Designing a minibinder for Hoyosella limonene-1,2-epoxide hydrolase

This site on limonene-1,2-epoxide hydrolase from Hoyosella is largely nonpolar, with few partners for hydrogen bonds or salt bridges. The problem for an 81-residue helical minibinder is to cover that greasy, uneven surface without crowding it or burying unpaired charges. Every structure and outcome here is predicted, and none comes from measurement.

Target sequence: MTETSQTTHLAQVTSSALAVPGDPFDVVREFVAALQEGDIEICLSHLHEDVVFHPAPLPPVHGKAAVARQLQLLRLLARRISIQTHNIAANGGVVLTERTHTIELGPIPVDFWTWGTFELVDGKIALWRERFDIAELSFAAARGIAQAATALQIESRRG

Starting binder: DDDIEDLFRRLGMSRRELEEYFEDAYREFKRELGGSANRRLVEIFVKTFFDLFFFLAGIDDPDEIELFYELMEEFLRRVLR

Each mutant is compared with the parent sequence, the best design so far. Replaced residues always belong to the binder, and the residues they contact belong to the target.

1. Q: What follows from alanine in place of Leu11 and glutamine in place of both Phe29 and Phe53? Leu11 grazes target Leu58 and Pro59, Phe29 contacts Ala142, Ile145 and Ala146, and Phe53 meets Ile134.

A: A large predicted loss, with no reliable bound arrangement. Polar amides probably substitute poorly for rings against nonpolar partners, though no replacement can be blamed individually.

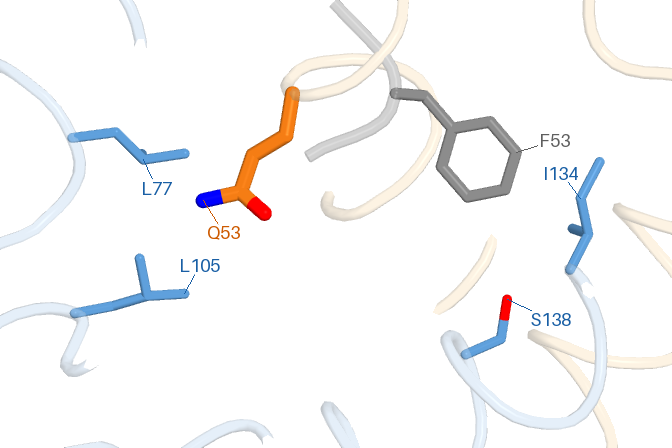
Glutamine (orange) in place of Phe53 (gray), overlaid on the parent pose, with target Leu77, Leu105, Ile134 and Ser138 (blue). The close-ups each come from a single predicted structure, whose polar contacts are dashed; the description keeps to bonds found in a majority of the models.

2. Q: Thr48 rests against target Ile145, and Gly58 skims Gln70 and Leu73. What does tyrosine in place of each do?

A: The predicted effect is strongly negative, and the binder's placement becomes uncertain. The rings may lack room, or the loop may need glycine's flexibility.

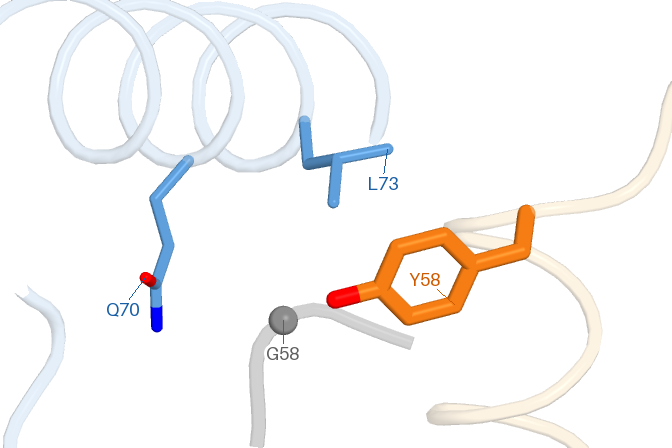
Tyrosine in place of Gly58, overlaid on the parent pose, with target Gln70 and Leu73.

3. Q: How does a mutant fare with glutamate in place of Leu33, methionine in place of Leu41 and glycine in place of Phe55? Leu33 touches target Ala146, and Leu41 meets Ala149 and Gln153. Phe55 covers Gln70, Leu73, Leu74 and Leu77, with a backbone hydrogen bond to Gln70.

A: It suffers a large predicted loss. Glu33 and Met41 retain the old contacts, and Met41 adds Leu152, but Gly55 hardly reaches the target. Removing the ring is the likeliest cause.

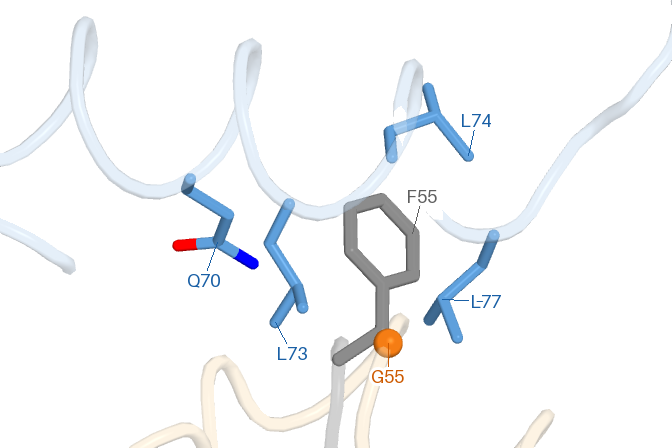
Glycine in place of Phe55, with target Gln70, Leu73, Leu74 and Leu77.

4. Q: What about methionine in place of Glu32, phenylalanine in place of Leu33 and aspartate in place of Gly58? Glu32 contacts target Arg143 and shares Ala146 with Leu33, while Gly58 brushes Gln70 and Leu73.

A: The predicted loss is large. Met32 keeps only Arg143, Phe33 moves to Ala149, Asp58 meets Val61, and binder Phe53 leaves Ile134. Such scattered changes suggest that the binder has shifted.

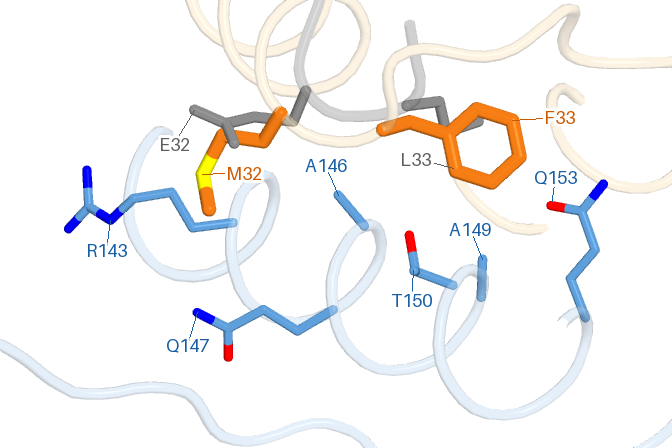
Phenylalanine in place of Leu33 and methionine in place of Glu32, with target Arg143, Ala146 and Ala149.

5. Q: Asp24 lies against target Phe139, while Leu56 touches Phe132 and makes a backbone hydrogen bond to Gln70. What comes of lysine in place of Asp24 and phenylalanine in place of Leu56?

A: The predicted effect is negative. Lys24 keeps Phe139, and Phe56 reaches Phe112, Phe132 and Leu137 but lacks the hydrogen bond. Lysine's charge, near target Arg143, might outweigh the added packing.

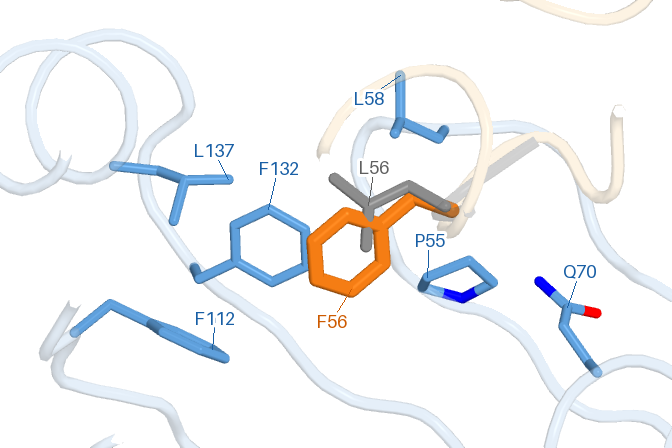
Phenylalanine in place of Leu56, with target Gln70, Phe112, Phe132 and Leu137.

6. Q: What happens with histidine in place of Arg9, serine in place of Glu32 and aspartate in place of Leu56? Arg9 grazes target Pro59, Glu32 meets Arg143 and Ala146, and Leu56 engages Phe132 and Gln70.

A: A large predicted loss follows. His9 has no lasting contact, Ser32 keeps only Arg143, and Asp56 loses the Gln70 bond. Holding a carboxylate against Phe132 is probably costly.

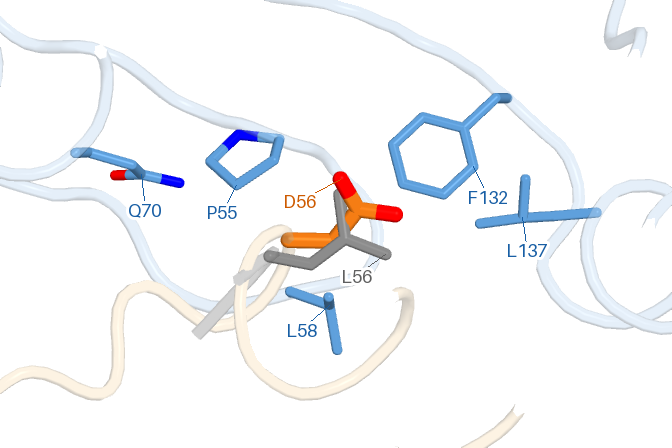
Aspartate in place of Leu56, with target Gln70, Phe132 and Leu137.

7. Q: Arg9 and Ile59 lightly touch target Pro59 and Leu73 respectively, and Thr48 contacts Ile145. What results from tryptophan in place of both Arg9 and Ile59, with isoleucine in place of Thr48?

A: The predicted effect is strongly negative. Neither tryptophan settles against the target, while Ile48 keeps Ile145 and adds Leu105. These contacts do not explain so large a drop.

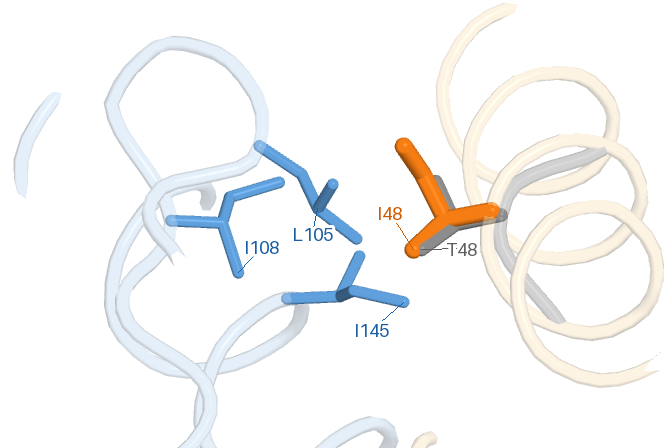
Isoleucine in place of Thr48, with target Leu105, Ile108 and Ile145.

8. Q: What about tryptophan in place of Asp24, arginine in place of Ala25 and valine in place of Glu32? Asp24 meets target Phe139, Ala25 faces Ser138, and Glu32 spans Arg143 and Ala146.

A: The mutant shows a large predicted loss and yields no dependable complex. Arginine plausibly cannot fit where alanine sits close to the target helix.

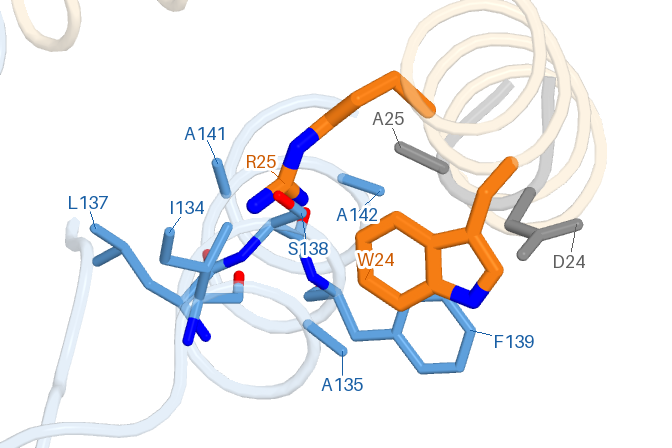
Arginine in place of Ala25 and tryptophan in place of Asp24, overlaid on the parent pose, with target Ser138 and Phe139.

9. Q: Thr48 touches target Ile145, and Phe55 covers Gln70, Leu73, Leu74 and Leu77. What do methionine in place of Thr48 and leucine in place of Phe55 bring?

A: They bring a large predicted loss. Met48 adds Leu105 and Ile108, but Leu55 and binder Asp51 lose Leu77, and binder Phe53 loses Ile134. The longer methionine may displace the binder's third helix.

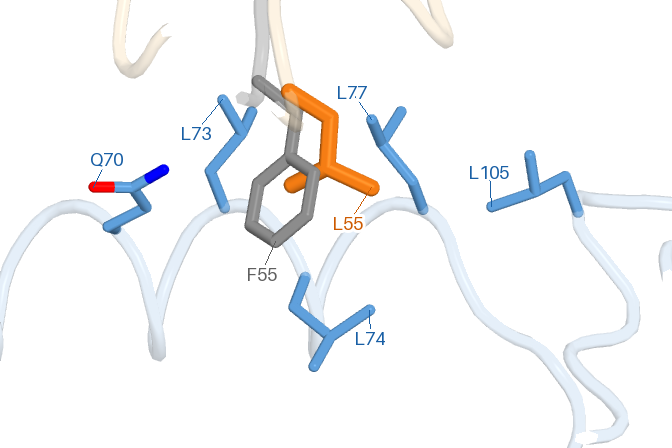
Leucine in place of Phe55, with target Gln70, Leu73, Leu74 and Leu77.

10. Q: Asp24 contacts target Phe139, and Asp60 contacts Leu73. What is the effect of glutamate in place of each?

A: The predicted effect is negative. Glu24 keeps Phe139, and Glu60 trades Leu73 for a salt bridge with Arg69. That may not repay losing binder Asp51's contact with Leu77 and binder Leu56's bond to Gln70.

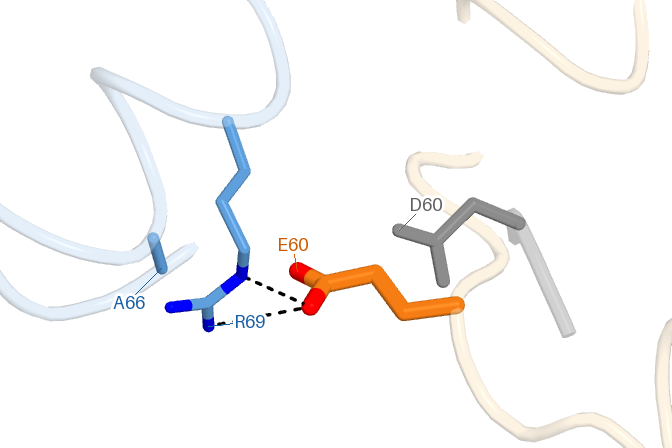
Glutamate in place of Asp60, with the parent overlaid on the new pose beside target Ala66 and Arg69.

11. Q: What follows from arginine in place of Gly12, glycine in place of Ala25 and phenylalanine in place of Leu56? Gly12 brushes target Pro59, Ala25 meets Ser138, and Leu56 engages Phe132 and Gln70.

A: A predicted gain, and this mutant becomes the parent sequence. Arg12 and Gly25 make only light contact, while Phe56 again reaches Phe112, Phe132 and Leu137. Binder Tyr21 gains a backbone hydrogen bond to Ser138, and binder Leu52 adds Val110, although some packing against target Ile145 and Ala149 disappears. Glycine may let the helices approach while the ring fills a nonpolar recess. Since mutant 5 also carries Phe56, the accompanying replacements evidently matter.

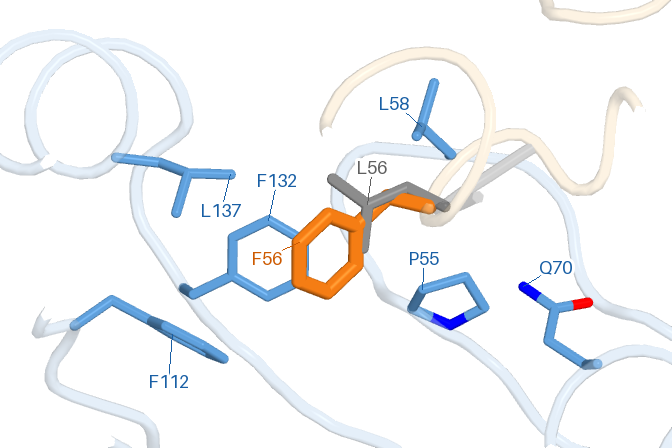
Phenylalanine in place of Leu56, with target Phe112, Phe132 and Leu137.

12. Q: What happens with tryptophan in place of Glu32, alanine in place of Phe45 and leucine in place of Phe55? Glu32 touches target Arg143, Phe45 meets Ala142 and Ile145, and Phe55 covers Gln70, Leu73, Leu74 and Leu77.

A: The result is a predicted loss. Trp32 keeps Arg143 and Leu55 reaches Ile103, but Ala45 loses Ala142. Binder Tyr21's hydrogen bond and binder Glu28's salt bridge to Arg143 also vanish. Removing two phenylalanines probably loosens the fit.

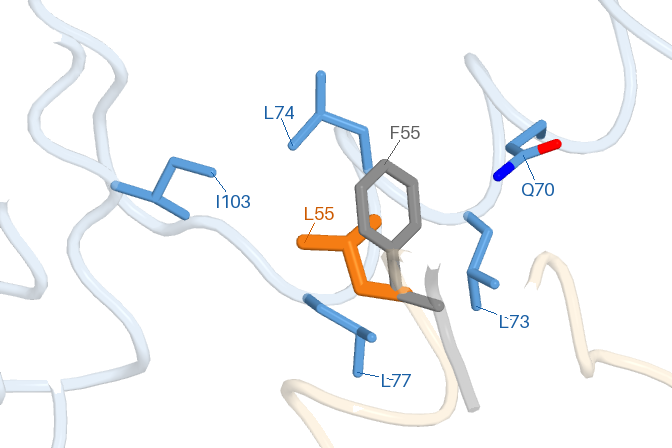
Leucine in place of Phe55, with target Leu73, Leu74, Leu77 and Ile103.

13. Q: Leu33 contacts target Ala146, Leu52 nestles among Leu105, Val110 and Leu137, and Ala57 grazes Leu58. What comes of tyrosine in place of Leu33 and phenylalanine in place of both Leu52 and Ala57?

A: The predicted effect is strongly negative, with no trustworthy pose. Three bulkier side chains may overfill the interface or disturb the binder's fold.

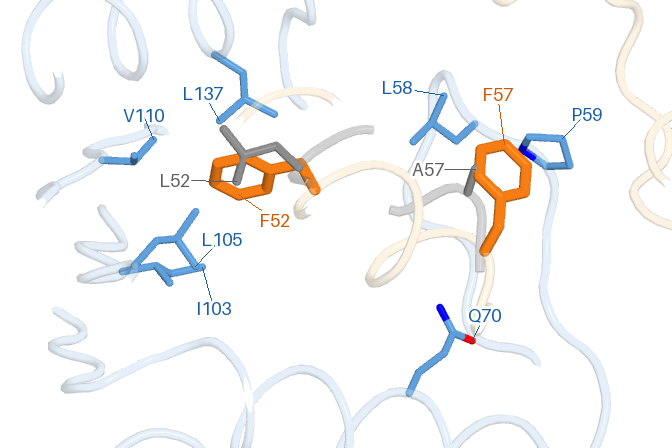
Phenylalanine in place of Leu52 and Ala57, with target Leu58, Leu105, Val110 and Leu137.

14. Q: What about leucine in place of both Arg10 and Ala57, with asparagine in place of Gly25? Arg10 skims target Pro59, Ala57 skims Leu58, and Gly25 lies lightly against Ser138, Phe139 and Ala142.

A: The predicted loss is large, and the binder cannot be placed reliably. Together with mutants 8 and 13, this suggests limited room at binder position 25, 57 or both.

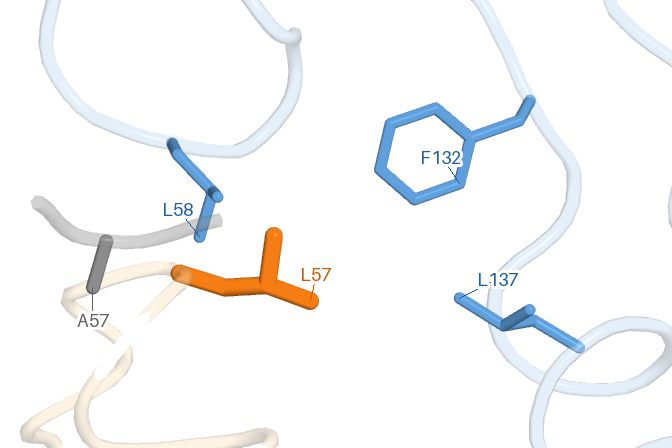
Leucine in place of Ala57, with target Leu58, Phe132 and Leu137.

15. Q: Asp24 rests on target Phe139, and Phe29 now grazes Ala142 and Ile145. What does leucine in place of each do?

A: The predicted effect is positive, making this the parent sequence. Leu24 keeps Phe139, Leu29 settles against Ala142 and Ile145, and binder Glu28 and Phe45 add packing with Arg143 and Ala141 respectively. Leucine probably suits Phe139 better than a charged residue does, and may fit position 29 more snugly, but the contributions cannot be separated.

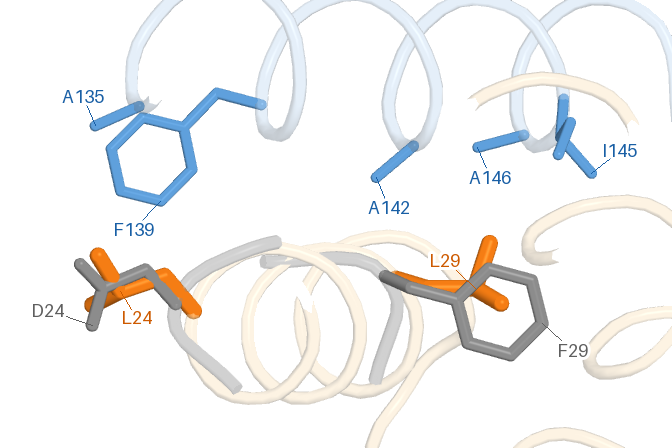
Leucine in place of Phe29 and Asp24, with target Phe139, Ala142 and Ile145.

16. Q: Glu32 spans target Arg143 and Ala146, and Asp51 touches Leu77. What results from isoleucine in place of Glu32 and glutamate in place of Asp51?

A: The predicted effect is roughly neutral, so the parent sequence stays. Ile32 keeps both partners, while Glu51 only brushes Leu77 and Leu105. Contacts gained and lost elsewhere may cancel out.

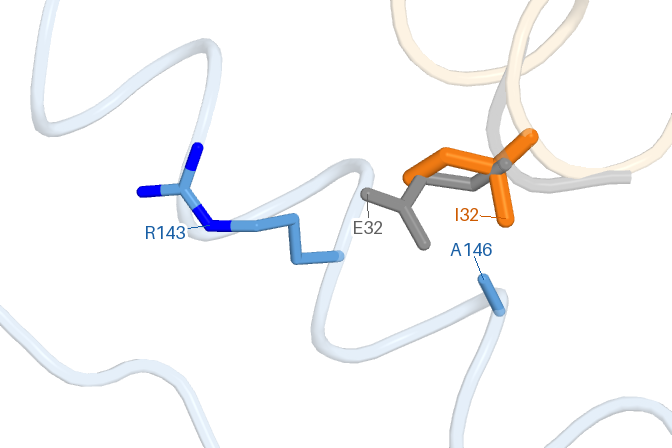
Isoleucine in place of Glu32, with target Arg143 and Ala146.

The best design overall is mutant 15, carrying Arg12, Leu24, Gly25, Leu29 and Phe56, and its interface is predicted with confidence.

Final binder: DDDIEDLFRRLRMSRRELEEYFELGYRELKRELGGSANRRLVEIFVKTFFDLFFFFAGIDDPDEIELFYELMEEFLRRVLR

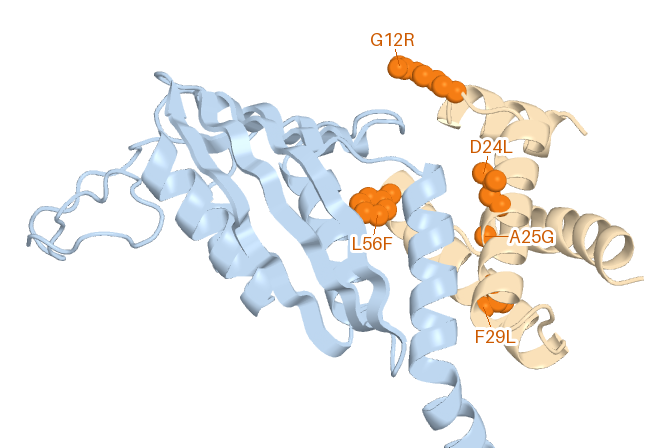
The final complex, with the target pale blue, the binder pale orange and side chains that differ from the start as orange spheres.

For this target, the predictions favor two closely fitting, mostly nonpolar helices, although grouped replacements make each positional preference an inference. On the binder's third helix, they favor Phe55 against target Gln70 and Leu74, Phe56 against Phe112, Phe132 and Leu137, and Phe45 against Ala141, Ala142 and Ile145. The medium-sized binder Leu52 covers the target's strands.

On the second helix, they favor a tiny residue at position 25 and leucines at 24 and 29, supported by binder Tyr21's hydrogen bond to Ser138 and binder Glu28's salt bridge to Arg143. Position 32 appears to accept glutamate or isoleucine.

The predictions disfavor mutants with polar residues at binder positions 29, 53 or 56, without the rings at 45 or 55, or with added bulk at 25, 48, 52, 57 or 58.